A binder for the UPF0225 protein PS2015_2997, from Gammaproteobacteria, faces a chemically mixed site. Aromatic side chains offer a nonpolar surface, nearby aspartates carry negative charge, and a strand presents backbone groups that need hydrogen-bond partners. All structures and binding effects described here are inferred by computation, not observed.

Target sequence: MDKDKCYPQTCPCDSGKRYAACCGPLHTGKHHARTAKQLMRSRYSAFAIGGLGDYLLQTWHPDTRPAVSAQDMGASDTDWVKLEVLDSSQSGDSAMVEFKAYWCDDDGQVQVHHERSRFIRVGGRWYYVDAVSTFGA

Starting binder, an 89-residue miniprotein: MIELTFEVTIRDDDDRVLARDRERVRVPDNEEEIQVESYRAVRRVLKREGVAAIFSFAFKIADLVRSGRPVSVYYERGGRRREVTVRLL

The predicted pose of the binder on its target:
């Protein structure tokens, strides 16, 4: 984690918990996500905070991980304002998480990304794989 | 060095073109550098158009440059669906 960056007190993932008691330990590597839902929340928080591109790449499944730098992945150029987890399911080492992520654009309007994302557990660790559907309605 | 031109088109749910924008880059001809610079180029266009480059986006751009096939992402604004399509020219 970038030691010069100010981290939020309330976790951006909208769990209602403090960052230090929610996604923070995952971002530092002290703990690993125990569920795909927890991983998804922690990845959203990483996008929202910025400067956590290493975490995003480390939790991306190698088969789908793009050849982009941690600096680019951690760029903080989107004002993420809300996360809504709609559903999560797990079957063995495979999982799906459906969510809405909200950002505020430069005009002050809130935009919505609605996604169902696939996660796979390998060697006891959860990884983000890809989006299996996106919704525009 | 090769030259890549990306075109980003934003359409509403009536297929009306709301925006069309382009970004050109020159990049060393190797797969890793192409992916990195293509991702950066498309992000610059998305930022100009007020669209978040989120989650699976880096993978979609990698897929675009490997296959040459356009990729699409979707978002909602004002309760209306919008489609962002990225293609190589």
């Amino acid at each position: 984690m970038d030691k010069d960056k100010c981290y939020p007190q309330t976790c951006p993932c909208d769990s209602g918990k403090r960052y230090a008691a929610c996604c923070g330990p995952l971002h530092t590597g002290k703990h690993h996500a125990r569920t795909a839902k927890q991983l998804m929340r922690s990845r959203y928080s990483a996008f929202a905070i910025g400067g956590l591109g290493d975490y995003l790449l480390q939790t991306w499944h190698p088969d789908t991980r793009p050849a982009v730098s941690a600096q680019d992945m951690g760029a903080s150029d989107t004002d993420w304002v809300k996360l809504e987890v709609l559903d999560s399911s797990q079957s063995g080492d495979s999982a799906m998480v459906e969510f809405k992520a909200y950002w505020c654009d430069d005009d002050g309007q809130v935009q919505v990304h609605h996604e169902r994302s696939r996660f796979i557990r390998v060697g006891g660790r959860w990884y983000y794989v890809d989006a299996v559907s996106t919704f525009g309605a | 060095m090769i030259e890549l031109t990306f075109e980003v088109t934003i359409r509403d749910d009536d297929d009306r073109v709301l925006a069309r924008d382009r970004e050109r880059v020159r990049v060393p001809d190797n797969e890793e550098e192409i992916q990195v610079e293509s991702y950066r180029a498309v992000r610059r266009v998305l930022k100009r158009e007020g669209v978040a480059a989120i989650f699976s986006f880096a993978f979609k751009i990698a897929d675009l440059v490997r296959s040459g096939r356009p990729v699409s992402v979707y978002y909602e604004r004002g309760g209306r669906r919008r489609e962002v399509t990225v293609r190589l020219l």

Each variant is built on, and compared with, the best design so far, called the baseline. Edited residues always belong to the binder.

Gln35Trp/Phe59Arg is predicted to bind more weakly than the starting design. Trp35, in the first helix, still rests on the target's Ala67 but lacks the glutamine's hydrogen bond to its backbone. Arg59, in the second helix, stays against the target's Thr64 and adds a backbone hydrogen bond there, a gain that apparently does not offset the costs of the pair.

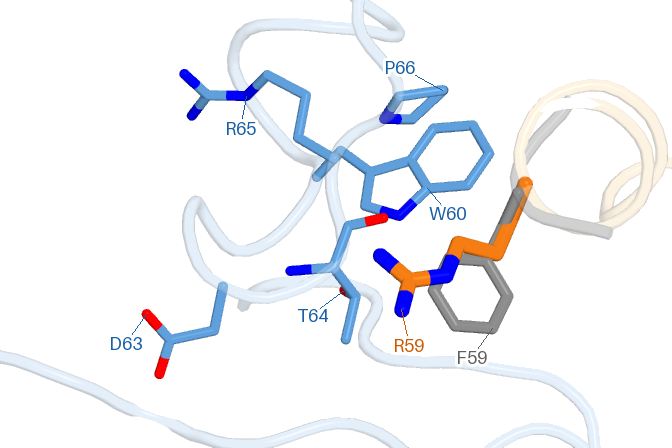
Phe59Arg near the target's Trp60, Thr64 and Pro66, with the old side chain gray, the new one orange and target residues blue. Here and below, any dashes link polar atoms that lie close in one sampled model; the text follows the consensus of the predictions, so the two can differ.

Tyr39Leu/Glu76Ser/Arg77Lys/Arg81Lys also scores below the baseline. Leu39 keeps the target's Val68 but no longer reaches Asp72. On the third strand, Arg77 forms salt bridges to the target's Asp105 and Asp107 and a hydrogen bond to Gln109; of these, lysine retains only the Asp105 bridge, perhaps because its charged tip is narrower. Ser76 preserves backbone pairing with the target's Val112, and Lys81 stays on Gly136, but the binder shifts.

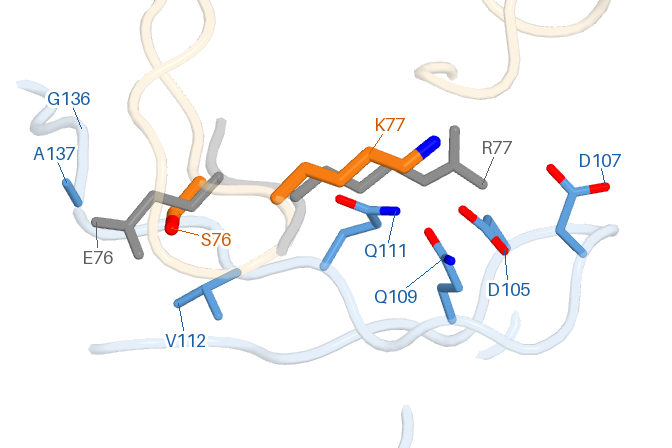
Arg77Lys and Glu76Ser with the target's Asp105, Asp107, Gln109 and Val112.

With Arg43Leu/Phe55Tyr, predicted binding is much weaker. Leucine gives up the first-helix arginine's salt bridge to the target's Asp77 and its hydrogen bond to the Asp72 backbone. Phe55, in a loop, fills a pocket made of the target's Tyr44, Phe47, Trp80, Phe99, Ala101 and His113, whereas tyrosine holds only Phe47. Either loss could be responsible.

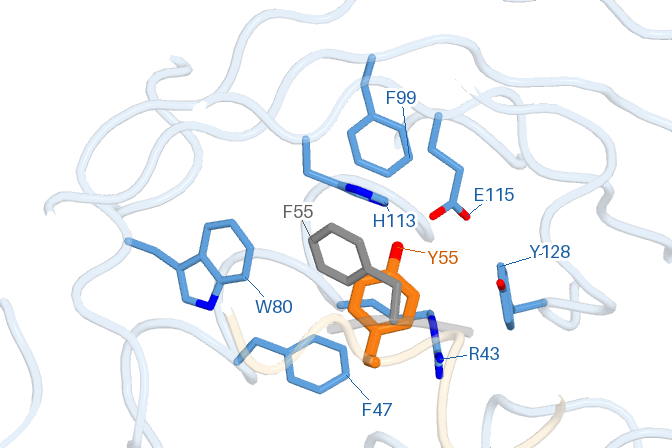
Phe55Tyr among the target's Phe47, Trp80, Phe99 and His113.

Arg43Asn/Lys47Tyr is computed to be strongly unfavorable. No reliable bound arrangement emerges, so the new contacts are unknown. Both edits remove positive charge near the target's Asp77, which Arg43 bridges and Lys47 grazes, a plausible cause.

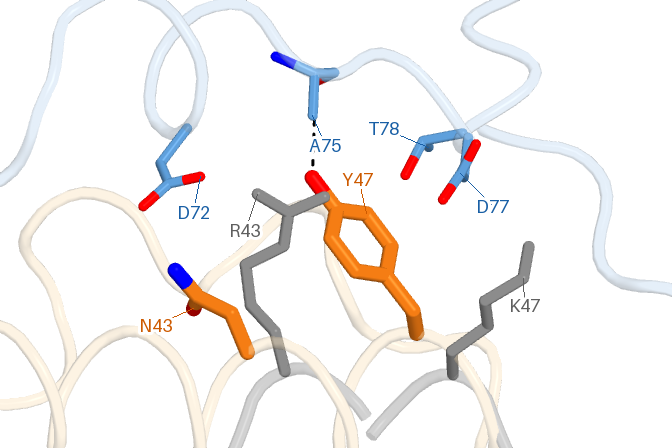
Lys47Tyr and Arg43Asn near the target's Asp72 and Asp77.

Val36Ala/Ile54Val is predicted to bind more tightly and becomes the baseline. Position 36, in the first helix, only brushes the target before and after, and loop residue Val54 meets the target's His113 as isoleucine does. Smaller side chains may ease the fit, but the contacts do not explain the gain.

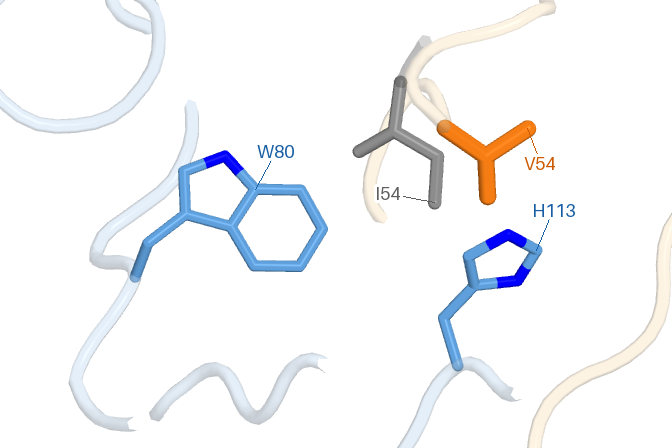
Ile54Val beside the target's Trp80 and His113.

Asp13Glu/Gln35Asn/Glu49Gln/Phe59Gln leaves predicted binding about the same and is not kept. Positions 13 and 49 make no lasting target contact. The shorter Asn35 loses the hydrogen bond to the target's Ala67, while Gln59 keeps Thr64 but leaves Asp130. A new backbone hydrogen bond from the binder's Gly50 to the target's Trp103 may compensate.

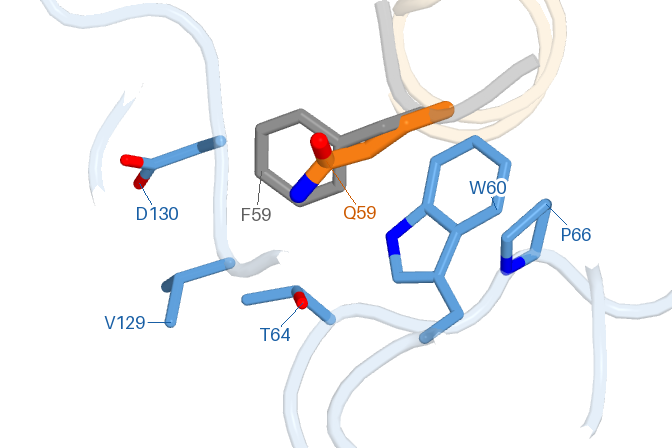
Phe59Gln with the target's Thr64, Pro66 and Asp130.

Val51Glu/Val54Ile/Glu76Ile/Arg81Thr scores far below the baseline, with no dependable model of the complex. Glu51 places a charge where valine skims the target's Trp103, and Thr81 shortens a side chain that lies on Gly136. Isoleucine also returns at 54 and replaces the strand-pairing glutamate at 76, so the cause is unresolved.

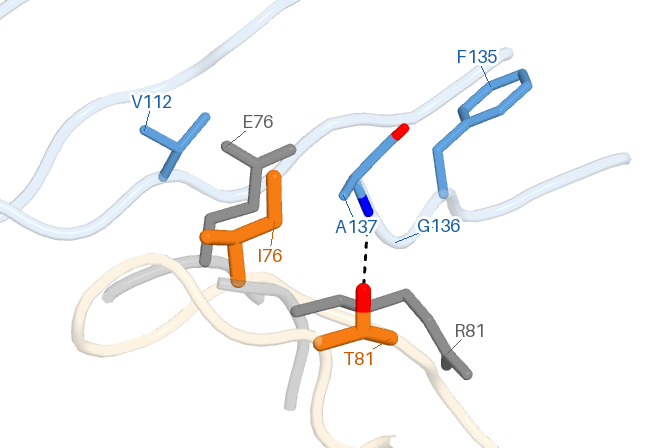
Glu76Ile and Arg81Thr near the target's Val112, Phe135 and Gly136.

Val54Ile/Phe55Met/Tyr75Phe/Glu76Asp is predicted to be very harmful. Ile54, Phe75 and Asp76 largely preserve their predecessors' contacts. Met55 retains the target's Tyr44, Phe47 and Phe99 but loses Trp80, Ala101 and His113, suggesting that a flexible chain fills this pocket less well than a flat ring.

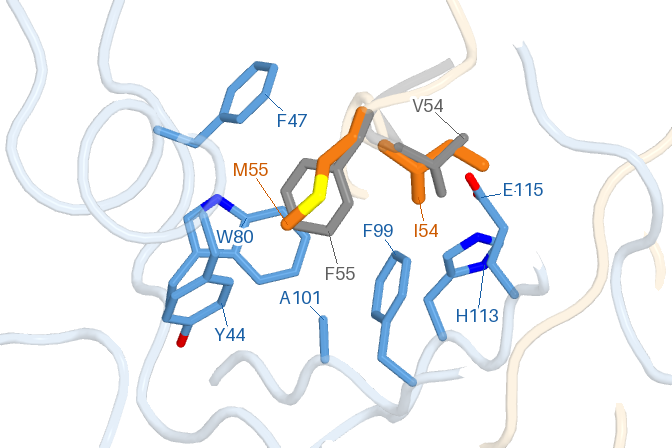
Phe55Met and Val54Ile among the target's Tyr44, Phe47, Trp80, Phe99 and His113.

Predicted binding is stronger with Val45Ile/Phe57Met/Ala58Gly/Phe59Gln, which becomes the baseline. Positions 45 and 57 have no sustained target contact, Gly58 draws back from the target's Pro66, and Gln59 meets Thr64 and Asp130 as phenylalanine does. The binder's Phe55 loses the target's His113. These contacts offer no clear explanation; packing within the binder may contribute.

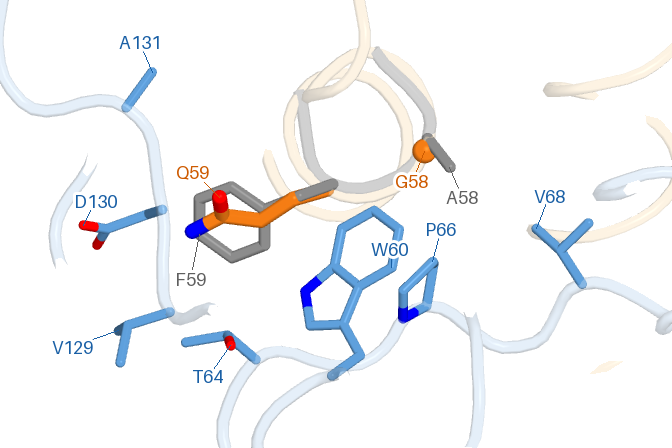
Phe59Gln and Ala58Gly near the target's Thr64, Pro66 and Asp130.

Arg43Glu/Phe55Trp is predicted to bind far more weakly. Glu43 brings a negative charge toward the target's aspartates and loses the Asp77 salt bridge, although the binder's Lys47 takes it up. Trp55 reaches the target's Met40 but leaves Trp80 and Ala101, as though the larger ring must sit differently.

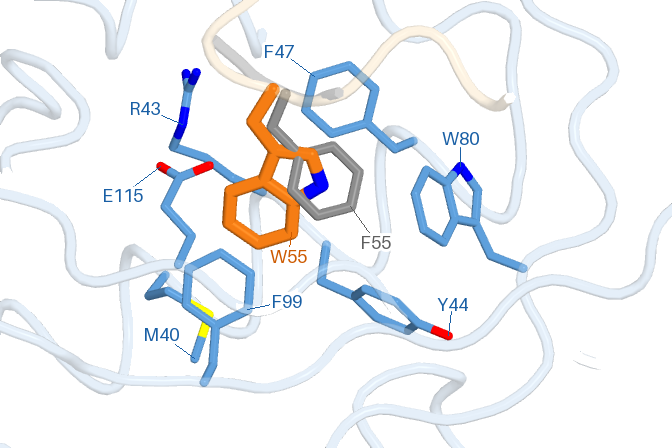
Phe55Trp with the target's Met40, Tyr44, Phe47, Trp80 and Phe99.

Gly50Ala/Tyr74Phe/Arg77Gln/Arg81Tyr is computed to be unfavorable. Ala50 remains marginal to the interface, Tyr81 stays on the target's Gly136, and Phe74 keeps its backbone hydrogen bond to His113 while spreading over Thr134 to Gly136. Neutral Gln77 cannot form the salt bridges to the target's Asp105 and Asp107, the likeliest cost.

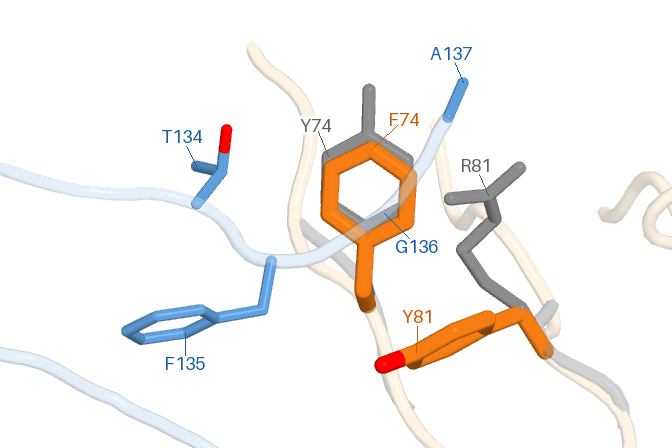
Tyr74Phe and Arg81Tyr beside the target's Thr134, Phe135, Gly136 and Ala137.

For Phe55Tyr/Arg77Leu, predicted binding drops sharply. This time Tyr55 retains the pocket contacts, though burying its hydroxyl may carry a penalty. Leu77 lies against the target's Gln109 and Gln111 but leaves Asp105 and Asp107 without their positive partner.

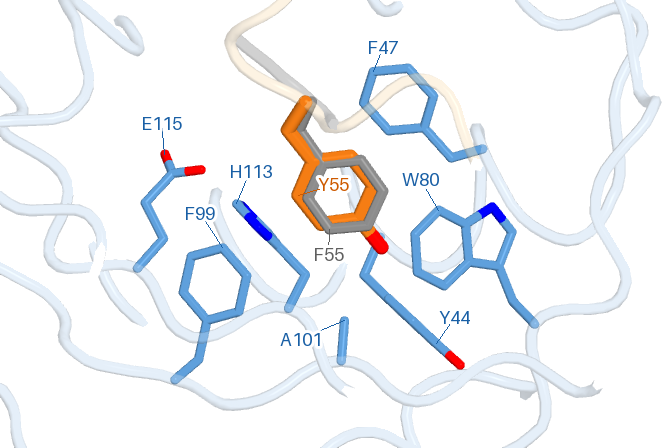
Phe55Tyr amid the target's Tyr44, Phe47, Trp80, Phe99 and Ala101.

Ala52Met/Arg77Tyr scores below the baseline. In the loop, Met52 keeps alanine's contacts with the target's Thr78, Trp80 and Trp103 and adds His113. Tyr77 stays on the target's Gln111 without the salt bridges, and their loss may outweigh the extra nonpolar contact.

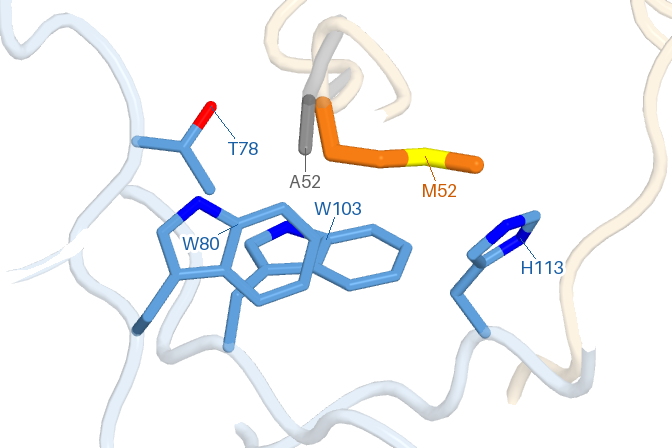
Ala52Met with the target's Thr78, Trp80, Trp103 and His113.

Arg40Tyr/Phe55Ala/Tyr74Leu/Tyr75Met is predicted to be severely harmful. Tyr40 forfeits the salt bridge to the target's Asp72, and Ala55 leaves the pocket nearly empty. The binder docks differently, with Leu74 and Met75 moving from the target's Trp103 and His113 region to Cys6 through Gln9, probably because several anchors vanish together.

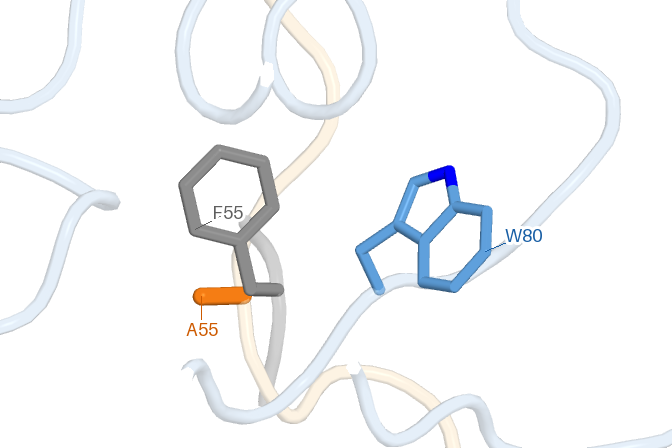
Phe55Ala near the target's Trp80, with the old binder superimposed on the new pose.

Val54Arg/Glu76Gly is predicted to bind more weakly. Arg54 adds contact with the target's Trp103 and a hydrogen bond to His113, but the binder's Tyr74 loses its own bond to that histidine. Gly76 still pairs with the target's Val112, although glycine's flexibility may destabilize the strand.

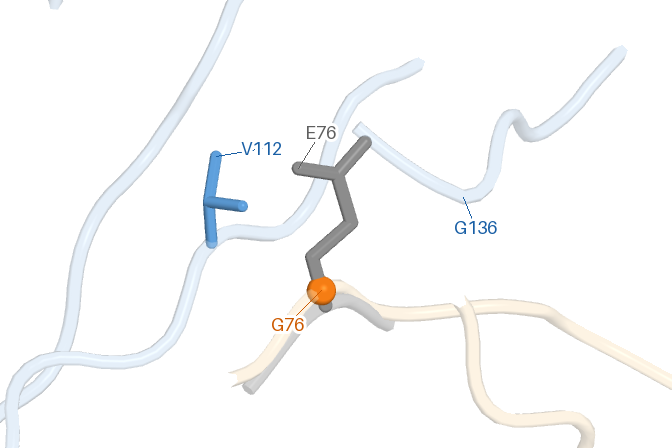
Glu76Gly beside the target's Val112 and Gly136.

Ala52Tyr/Ser56Lys scores far below the baseline. Tyr52 abandons the target's Thr78, Trp80 and Trp103 to hydrogen-bond with Asp77, and Lys56 reaches Phe99 and His113, which serine does not. The binder's Val54 and Phe55 lose the target's His113 and Tyr44, respectively, suggesting that the added bulk displaces the loop.

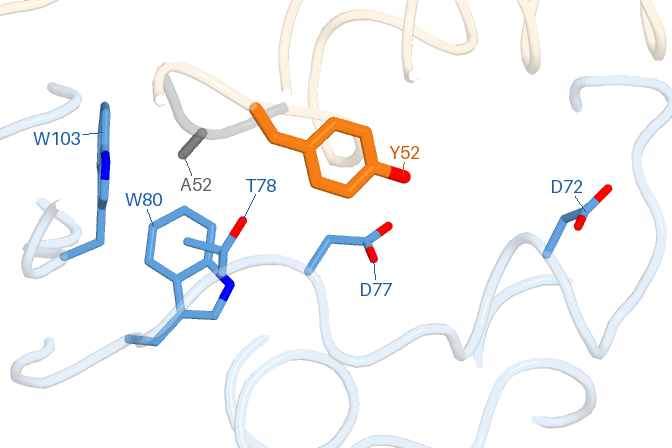
Ala52Tyr near the target's Asp77, Thr78, Trp80 and Trp103.

Predicted binding is also much weaker with Ala53Lys/Phe55Leu. Where alanine is peripheral, Lys53 hydrogen-bonds to the target's backbone at Asp72, Met73 and Ala75. Leu55, however, holds only the target's Phe47 and Phe99, and the new polar contacts seem unable to make up for an underfilled pocket.

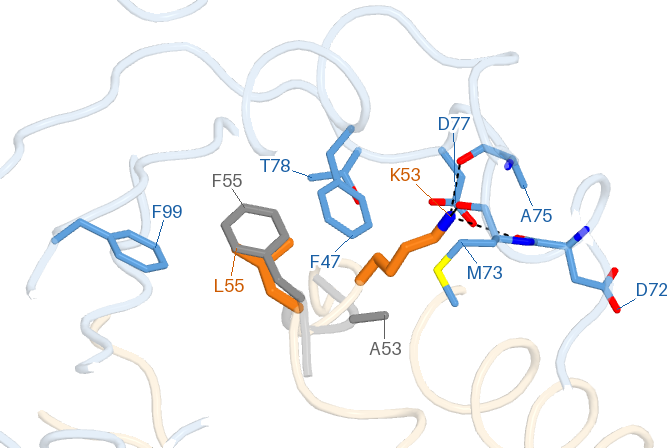
Phe55Leu and Ala53Lys with the target's Phe47, Asp72, Met73, Ala75 and Phe99.

Tyr39Ala/Arg43Tyr/Tyr74Leu/Tyr75Met is computed to be highly unfavorable, and the binder cannot be placed with confidence. The edits remove the charge facing the target's Asp77 and the rings lying on Val68, Trp103 and Ala137, likely weakening the helix and strand contacts together.

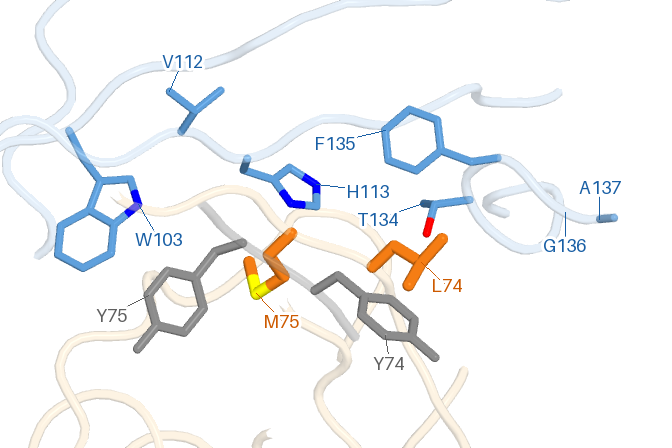
Tyr74Leu and Tyr75Met near the target's Trp103, Val112 and His113.

Lys60Leu/Tyr75Phe is predicted to bind more tightly and is kept. Position 60, in the second helix, stays clear of the target. Phe75 remains on the target's Trp103 and trades Gln111 for His113, while the binder's Arg43 and Tyr74 lose hydrogen bonds to Asp72 and His113. Better ring packing is possible, but Phe75 also appears in an earlier, much lower-scoring variant, and neither edit is tested alone.

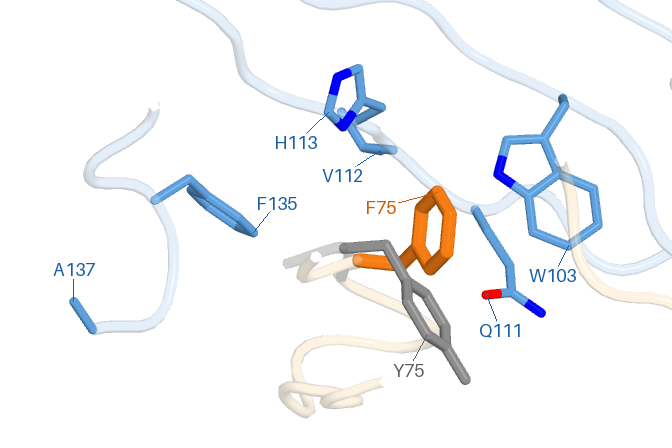
Tyr75Phe with the target's Trp103, Gln111 and His113.

This design is the best overall, with a confidently modelled interface and far stronger predicted binding than the start. It carries Val36Ala/Val45Ile/Ile54Val/Phe57Met/Ala58Gly/Phe59Gln/Lys60Leu/Tyr75Phe.

Final sequence: MIELTFEVTIRDDDDRVLARDRERVRVPDNEEEIQAESYRAVRRILKREGVAAVFSMGQLIADLVRSGRPVSVYFERGGRRREVTVRLL

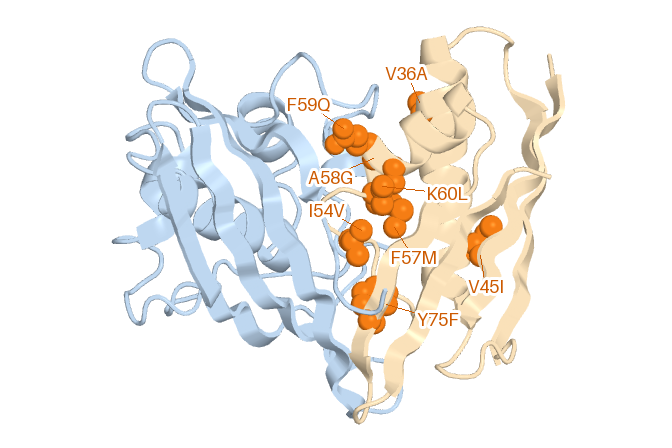
The final complex, with the target pale blue, the binder pale orange and side chains that differ from the start as orange spheres.

The predictions favor phenylalanine at binder position 55, in the pocket formed by the target's Tyr44, Phe47, Trp80, Phe99 and Ala101. Every variant replacing it scores far lower, though always alongside other edits. Around it they favor compact Ala52 and Val54, and a ring at 75 against the target's Trp103. They also favor arginines at binder positions 40, 43 and 77, facing the target's Asp72, Asp77 and the Asp105 and Asp107 pair, respectively. The binder's Gln35 and Tyr39 hold the target's Ala67 and Val68, while Glu76 pairs with Val112 through its backbone. The models argue against resizing the pocket ring or adding a hydroxyl to it, crowding its loop, and removing or reversing the charges that face the aspartates.